Engineer: The starting design is a nanobody against polynucleotide kinase. How does it sit?

Target sequence: MSKWGGRRAARLRAATLEAYGTTCHLCGRPGADSADHLIPRALGGPDTLDNLRPAHLACNQRRGTGATGHQVTVVCGPPAAGKTTFIHEHAKPGDVVIDFDALAVALQLPGASTHDHPDGVPHVAAAARTAAIAAATGPRGRARVWLVDTQPTPKRLGSYRARGWRVVTIDPGRDVVMARMGERPPRALEAVARWYDGVEQVATPSSDPSRDW

Starting nanobody: QVQLVESGGGLVQAGGSLRLSCAVSGRIPSGSAIGWFRQAPGKEREFVATILWDDDLTLYADSVKGRFTISRDTAKNMVFLQMNSLKIEDTALYYCAVLNSPVYILTSPSSAYDYWGQGTQVTVSS

The predicted pose of the binder on its target:
């Protein structure tokens, strides 16, 4: 099986541009100068015309690295930490913000509670969140992404880091969080307790790291 | 080990401005944060602002948001606190502190911070 490159790659690139034109399938703009695999070669994708589409070389390279053109920031922290405010202060027009509660509100009639959702809403909001993440971070994603994940599991946290995503924890401290809680539902109080009871055991002052285990 | 030296404090009239500087020496992990804290006489040390060393992401105390700006210059190993619209209640000894971390944490409890400077006095007069 020949390697991707040289005369073969040049012929397939030319054939791809001949067959599909020069509109980049990643960004939709004209001037495509390379061929992109729909199924990557690393996943067994064939070097065939039906698995190739026109793309700008820069767009193709940017997608492969995941570092140029968009950035994903995962924002963690207890309820009422100010994660939404933090995102709004750093996000720019055109950024995509993915937040379970915002999605849950969007799925309901106007005036819905931000934090206390009727029984039928959470599973739909979770499905919407999953689809939004896939769309925003997949091959067609172009925007910077801010993803709210209050307390990710260690597995999910590892997955984020393996993808090269920036993970930031916002924690203004228990006193500030409790002052902001107000009339929030009992589930929010339970989440705060889980965060700080576990965080207090882990976040013992770092001058004595032996106390963390 | 990390050393921190604050400067730029002084006497200023209410409504005025000051810029504090924190010179950072030593090795700082990529996920670390540098924060400003303050302590007025008879009061507990309170969080002012913090910034990631590798990044420009920040967190501010509600009492200073909109008036104070934290920034950094990694080429000069400096962190700054620009304080505008100063009030008498901003009078305090201001400390720079480092949270050493391999992961990005923006946090306000002073107990989370590992290394501390000696402080620089800010006095706001009427």
């Amino acid at each position: 099986m020949s390697k991707w490159g040289g005369r073969r790659a040049a012929r397939l690139r030319a054939a791809t541009l001949e067959a599909y034109g020069t509109t980049c399938h990643l960004c939709g703009r004209p001037g495509a100068d390379s061929a992109d695999h729909l199924i990557p070669r690393a996943l067994g994708g064939p070097d065939t015309l039906d698995n190739l589409r026109p793309a700008h070389l820069a767009c193709n390279q940017r997608r492969g690295t995941g570092a140029t053109g968009h950035q994903v920031t995962v924002v963690c922290g207890p309820p009422a930490a100010g994660k939404t405010t933090f995102i709004h202060e750093h996000a720019k027009p055109g950024d995509v913000v993915i937040d379970f509660d915002a999605l849950a509100v969007a799925l309901q009639l106007p005036g819905a509670s931000t934090h206390d959702h009727p029984d039928g809403v959470p599973h739909v909001a979770a499905a919407a969140r999953t689809a939004a993440i896939a769309a925003a971070t997949g091959p067609r994603g172009r925007a910077r992404v801010w993803l709210v994940d209050t307390q990710p599991t260690p597995k999910r946290l590892g997955s984020y880091r393996a993808r090269g995503w920036r993970v930031v924890t916002i924690d203004p401290g228990r006193d500030v969080v409790m002052a902001r809680m107000g009339e929030r539902p009992p589930r929010a109080l339970e989440a705060v307790a889980r965060w700080y009871d576990g965080v207090e055991q882990v976040a013992t002052p770092s001058s004595d790291p032996s106390r963390d285990w | 080990q990390v050393q921190l030296v604050e400067s730029g404090g002084g006497l200023v009239q209410a409504g005025g401005s000051l810029r504090l500087s924190c010179a950072v020496s030593g090795r700082i992990p990529s996920g670390s944060a540098i924060g400003w804290f303050r302590q007025a006489p008879g009061k507990e040390r309170e969080f002012v602002a913090t910034i990631l060393w590798d990044d420009d992401l920040t967190l501010y105390a509600d009492s200073v948001k909109g008036r104070f700006t934290i920034s950094r210059d990694t080429a000069k190993n400096m962190v700054f606190l620009q304080m505008n619209s100063l009030k008498i209640e901003d009078t305090a000894l201001y400390y720079c502190a480092v949270l050493n971390s391999p992961v990005y944490i923006l946090t306000s409890p002073s107990s989370a911070y590992d290394y501390w400077g000696q402080g620089t006095q800010v006095t706001v007069s009427s």

Analyst: Every structure and binding effect here is computed, not measured. With residues numbered sequentially along each chain, CDR3 runs along a target strand, making backbone hydrogen bonds to T169 and D171. CDR2 rests against target F86, H90 and R166. Three salt bridges join binder D55, D62 and K65 to target R166, R180 and E89, respectively.

Engineer: Binder L59, in CDR2, only grazes target I170. What does L59->F do?

Analyst: Predicted affinity is about the same. The ring lies against target I170 and P172 and the pose shifts, but the added contact brings no clear gain. The starting design remains the current lead.

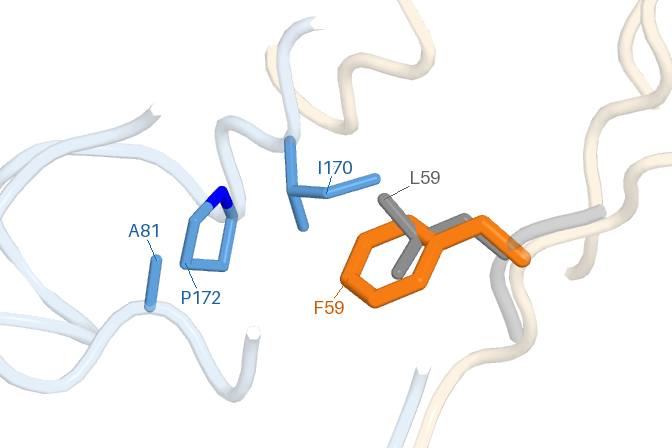
L59->F near target A81, I170 and P172, with the old side chain gray, the new one orange and target residues blue. Each close-up shows one of several predicted models, with close polar atoms joined by dashes; only those that persist from model to model count as bonds in the text.

Engineer: Also in CDR2, L57 nestles against target F86, H90 and R166. What about L57->I?

Analyst: That mutant is predicted to bind worse. Isoleucine keeps F86 and H90 but loses R166, although CDR3 picks up target P40 and L43. Branching nearer the backbone probably fits this spot less well.

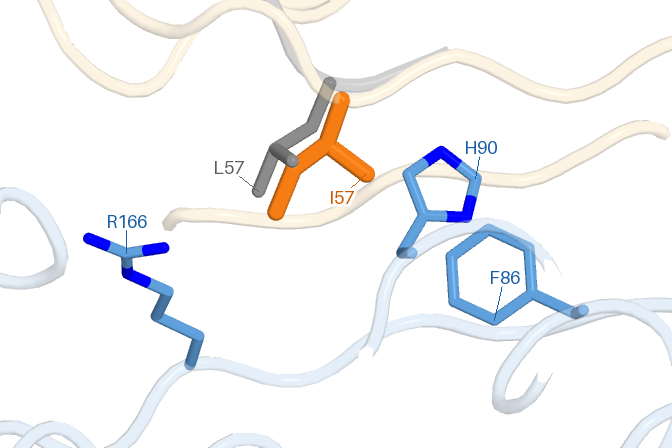
L57->I by target F86, H90 and R166, with the old binder overlaid on the new pose.

Engineer: And L57->Q, against those same three residues?

Analyst: Computed binding goes down sharply, and no reliable pose emerges. A polar amide is probably a poor substitute for leucine against this largely aromatic patch.

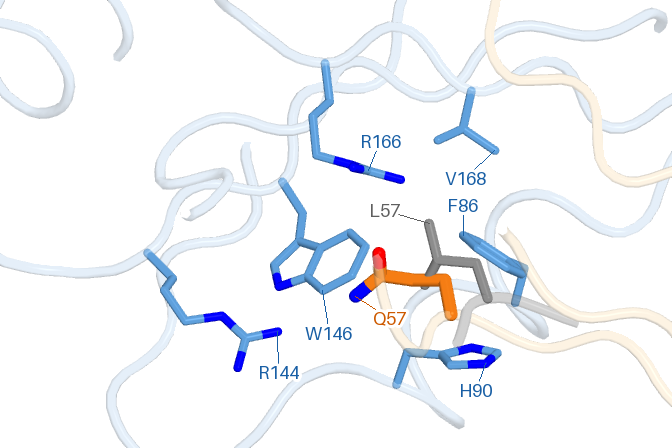
L57->Q with target F86, H90, W146 and R166.

Engineer: In CDR3, Y104 lies over target R166, V167 and V168, with a backbone hydrogen bond to T169. How does Y104->W fare?

Analyst: The predicted effect is neutral. Tryptophan loses the packing but keeps the backbone bond, which suggests that bond matters more than the ring's contacts.

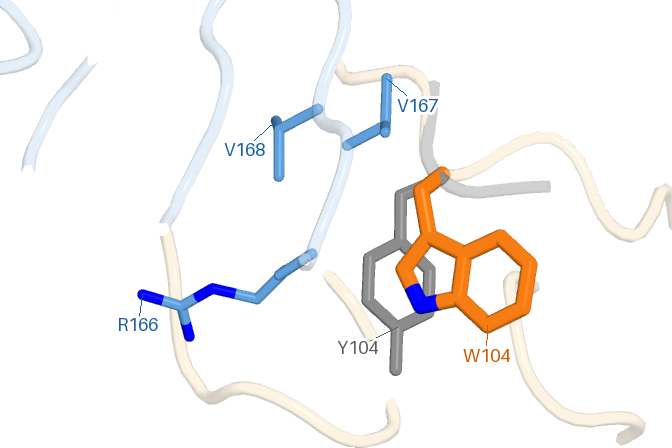
Y104->W beside target R166, V167 and V168.

Engineer: What if L57->E puts an acid where leucine meets target F86, H90 and R166?

Analyst: Predicted affinity falls steeply, and the model cannot place the binder with confidence. Pairing with R166 might look attractive, but burying a charge beside F86 probably costs too much water contact.

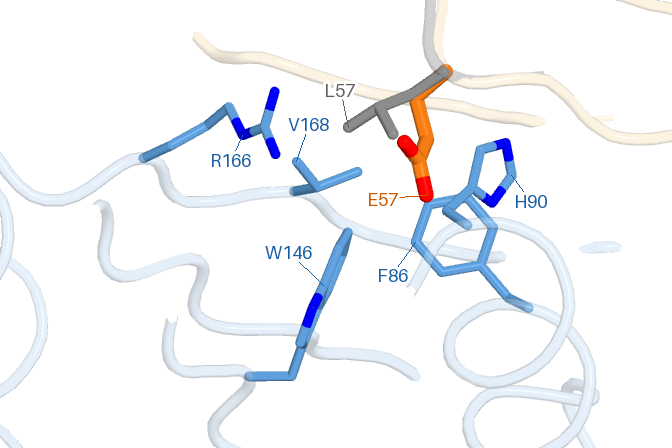
L57->E overlaid on the earlier design's pose, near target F86, H90 and R166.

Engineer: And the shorter acid, L57->D, on that patch?

Analyst: It too is predicted to bind far worse, with no dependable pose. All three polar replacements point to a need for hydrophobic packing here.

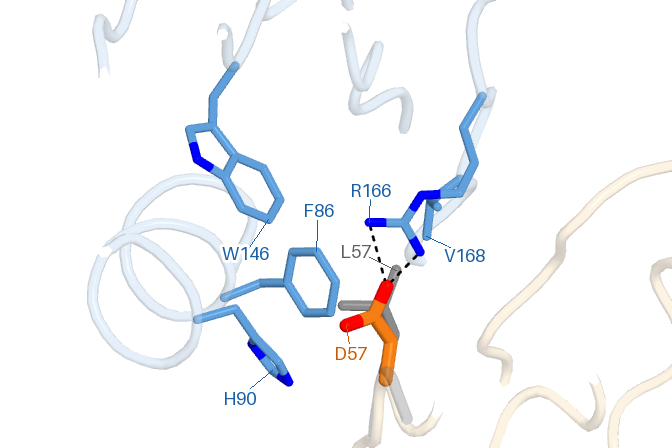
L57->D with target F86, H90, R166 and V168.

Engineer: Next door, binder D56 just brushes target H90. What happens with D56->I?

Analyst: The predicted effect is negative. Isoleucine finds no lasting contact, though binder Y104 gains a backbone bond to target V167. The contacts don't explain the loss; aspartate may suit the loop's shape or its exposure to water.

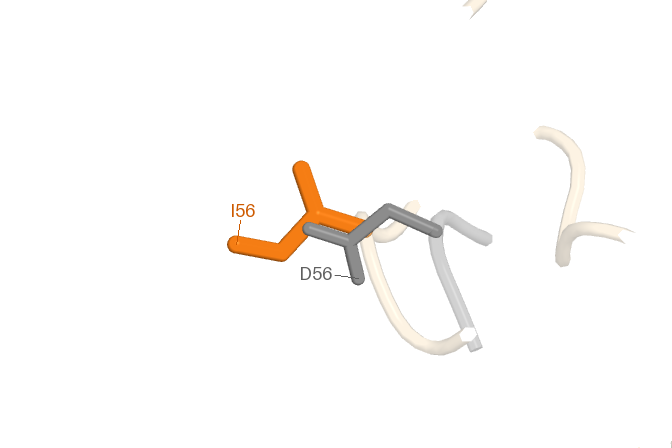
Close-up of D56->I, with no target residue near enough to draw.

Engineer: S108, in CDR3, shares a backbone hydrogen bond with target D171, and both touches P172 and hydrogen-bonds to its backbone. What does S108->V give?

Analyst: Predicted affinity rises, and this mutant becomes the current lead. Valine gives up the bond to P172 but keeps the other contacts, while binder L57 gains target V168. A nonpolar group probably suits the proline ring better than a hydroxyl does.

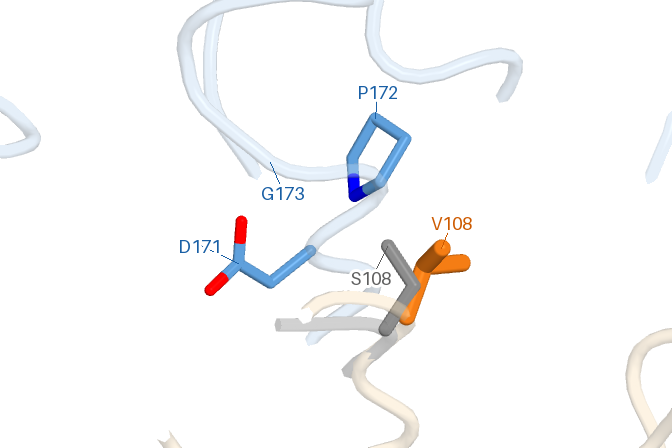
S108->V beside target D171, P172 and G173.

Engineer: In this lead, L57 touches target F86, H90, W146, R166 and V168. How does L57->I behave now?

Analyst: It is predicted to bind much worse. Only F86 and R166 stay in contact, and binder L59 loses target I170. Hydrophobicity alone seems insufficient: the site appears to need leucine's shape.

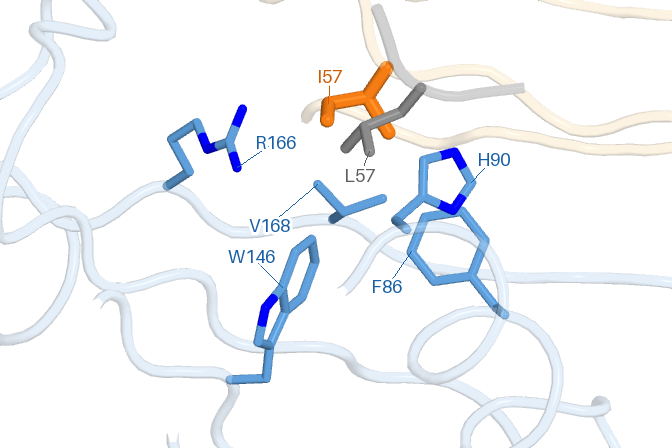
L57->I among target F86, H90, W146, R166 and V168.

Engineer: Binder L59 now rests on target I170. What about L59->V?

Analyst: Computed binding goes down. Valine still touches I170, but binder D55 and L57 stop packing against target R166, and binder L106 loses target V168. Since phenylalanine was tolerated, a shorter side chain may leave the neighbors less well supported.

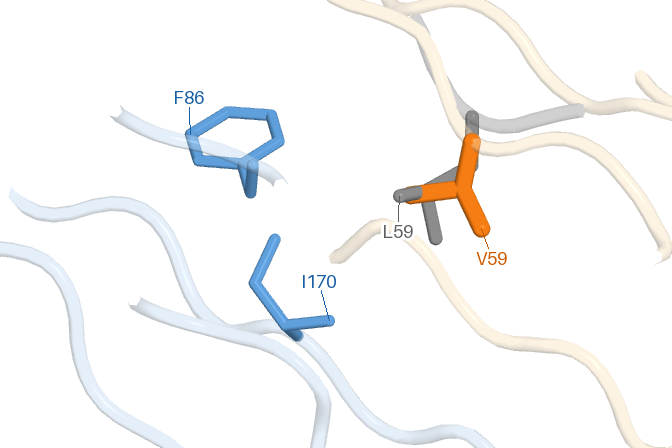
L59->V near target F86 and I170.

Engineer: P109, in CDR3, sits against target P172 and G173. What does P109->R do?

Analyst: The predicted effect is positive, so the current lead now carries S108->V/P109->R. The pose shifts, and arginine forms a salt bridge with target D171 and contacts target L43. The bridge from binder D62 to target R180 reappears, while binder D55, L57 and L59 each lose some packing. Charge pairing plausibly helps, though the shift may contribute too.

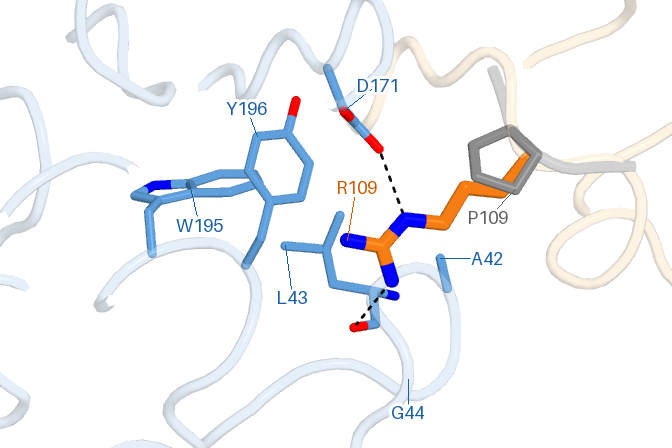
P109->R near target L43, D171 and W195, with the old binder overlaid on the new pose.

Engineer: T58, in CDR2, hydrogen-bonds to target H90 through both backbone and side chain. And T58->N?

Analyst: Computed binding holds about level, so the lead stands. Asparagine makes both bonds, apparently standing in for the hydroxyl, and binder Y104 gains a contact with target G64.

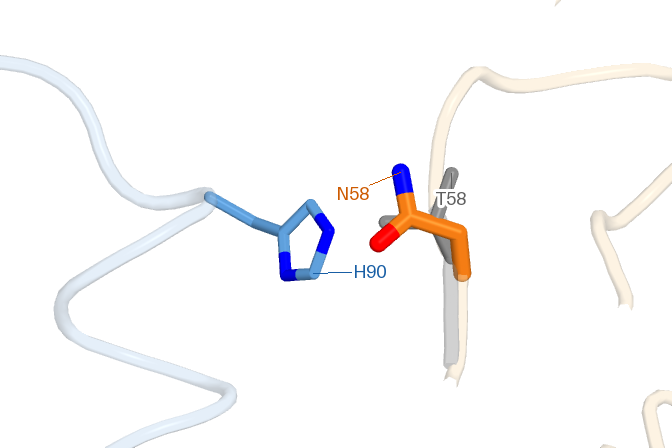
T58->N beside target H90.

Engineer: L106, in CDR3, contacts target F86 and I170 and makes backbone bonds to T169 and D171. How does L106->F fare?

Analyst: Predicted affinity falls a long way. Phenylalanine keeps those contacts and adds target V168, with some gains elsewhere, but binder T58 loses its side-chain bond to target H90. The contacts hardly explain so large a drop; the ring may be too bulky for the space.

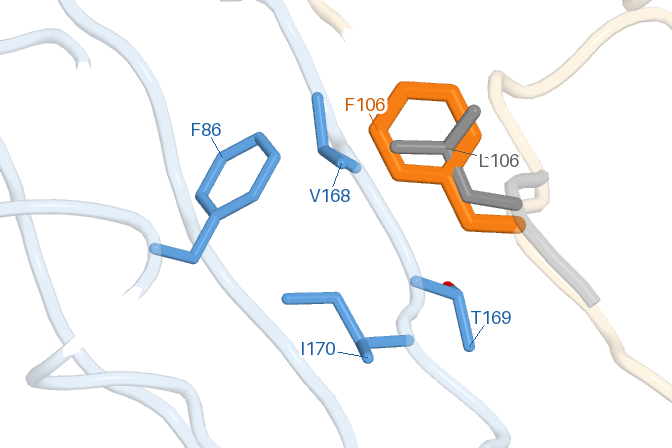
L106->F among target F86, V168, T169 and I170.

Engineer: Its neighbor I105 leans on target P40 and L43. What about I105->M?

Analyst: This mutant is predicted to bind worse. The pose shifts, and methionine trades those contacts for target T169. A long, flexible side chain may steady the loop less well than a branched one.

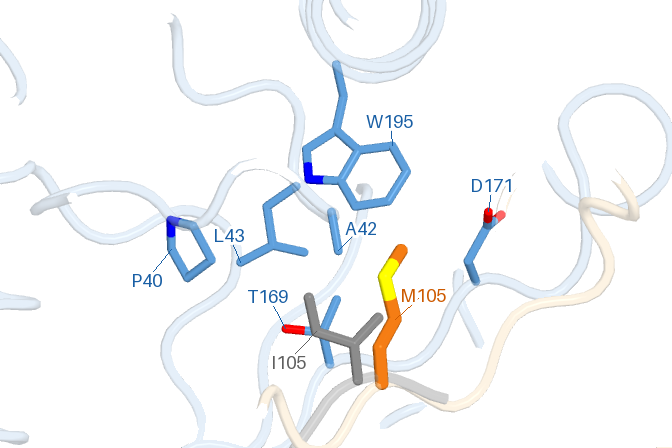
I105->M near target P40, L43 and T169.

Engineer: Back at binder T58, with its two bonds to target H90, what does T58->K do?

Analyst: Predicted affinity hardly moves. Only the backbone bond survives, suggesting that the side-chain bond is dispensable.

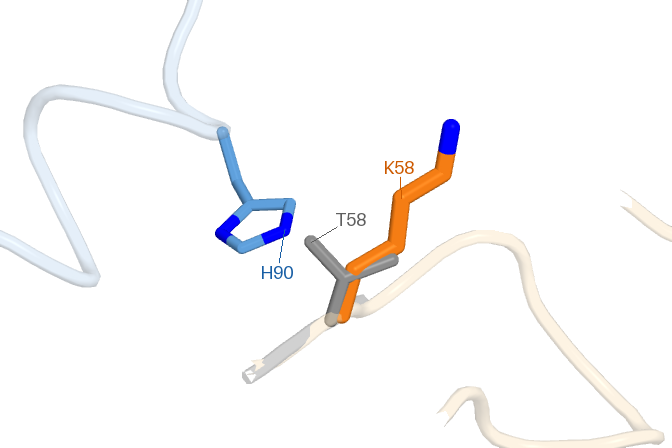
T58->K beside target H90.

Engineer: Binder V108 touches target P172 and keeps its backbone bond with D171. And V108->A?

Analyst: Computed binding goes up, making S108->A/P109->R the current lead. Alanine makes the same contacts, so they don't explain the gain. A methyl group may supply enough nonpolar surface for P172 with less crowding.

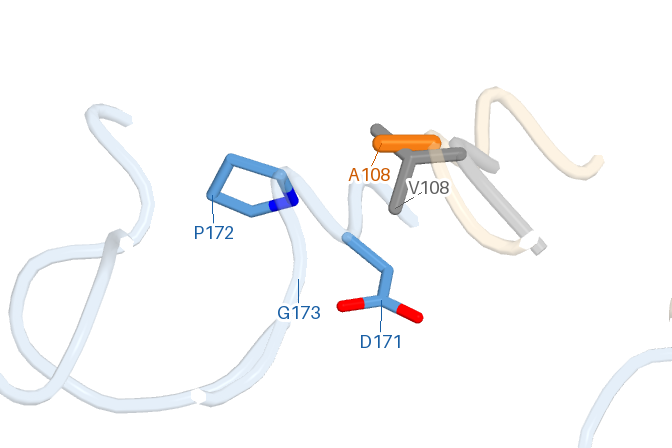
V108->A beside target D171, P172 and G173.

Engineer: P29, in CDR1, has no consistent contact with the target. What about P29->Y?

Analyst: The predicted effect is negligible. The pose shifts, but tyrosine finds no stable partner either, so this position probably lies outside the interface.

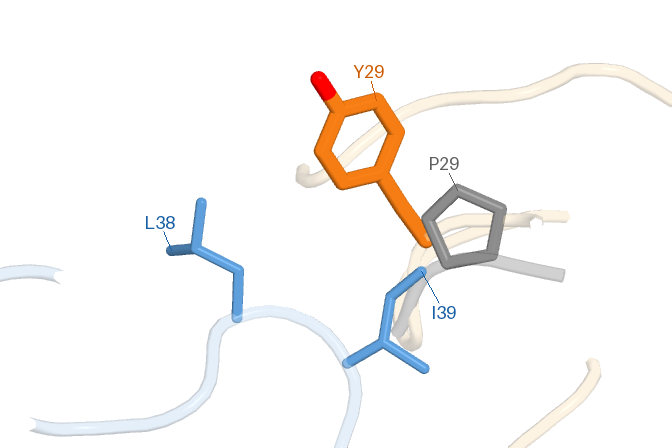
P29->Y near target L38 and I39, with the old binder overlaid on the new pose.

Engineer: In the current lead, binder I105 only skims target T169. What does I105->T give?

Analyst: It is predicted to bind about as well, and is not carried forward. The pose shifts, threonine settles against T169, and binder Y104 loses target V167. Threonine branches close to the backbone like isoleucine, which may be why it is tolerated where methionine was not.

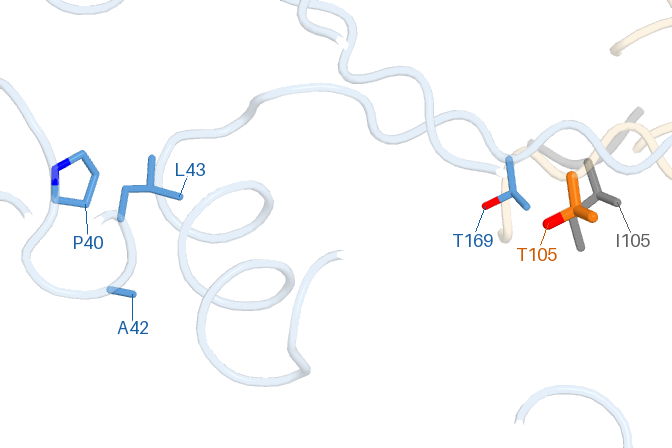
I105->T near target P40, L43 and T169.

Engineer: Which design comes out best overall?

Analyst: The one carrying S108->A/P109->R, which is predicted to bind far better than the start, with a confidently modelled interface. In this model R109 lies against target D171 without a clear salt bridge, and binder T107 hydrogen-bonds to that aspartate.

Final nanobody: QVQLVESGGGLVQAGGSLRLSCAVSGRIPSGSAIGWFRQAPGKEREFVATILWDDDLTLYADSVKGRFTISRDTAKNMVFLQMNSLKIEDTALYYCAVLNSPVYILTARSSAYDYWGQGTQVTVSS

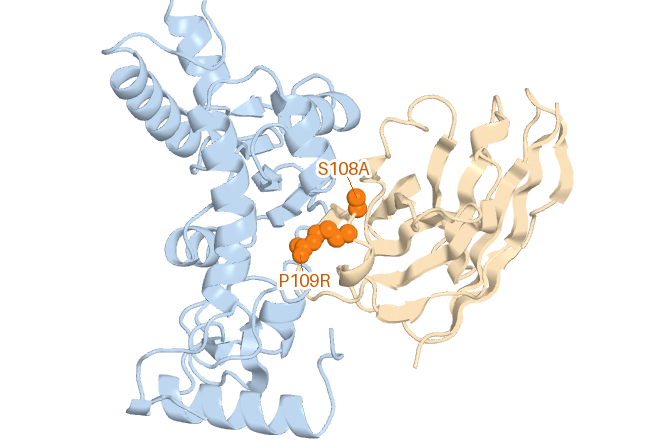
The final complex, with the target pale blue, the binder pale orange and side chains that differ from the start as orange spheres.

Engineer: So what does this target want from a binder?

Analyst: The predictions favor a CDR3 that pairs with the target strand, through backbone bonds from binder positions 104, 106 and 108 to T169 and D171. They favor leucine at binder positions 57 and 106, both against target F86, a small nonpolar residue at 108 beside target P172, and arginine at 109 near target D171. The salt bridges from binder D55, D62 and K65 are present in the final model, though no mutation tests them.

Binder position 58 accepts varied polar side chains while its backbone holds target H90. Position 104 tolerates tryptophan, 59 phenylalanine and 105 threonine. The predictions disfavor polar residues or isoleucine at 57, phenylalanine at 106, valine at 59, methionine at 105 and isoleucine at 56. Around target F86, a side chain's fit appears to matter more than how much it touches.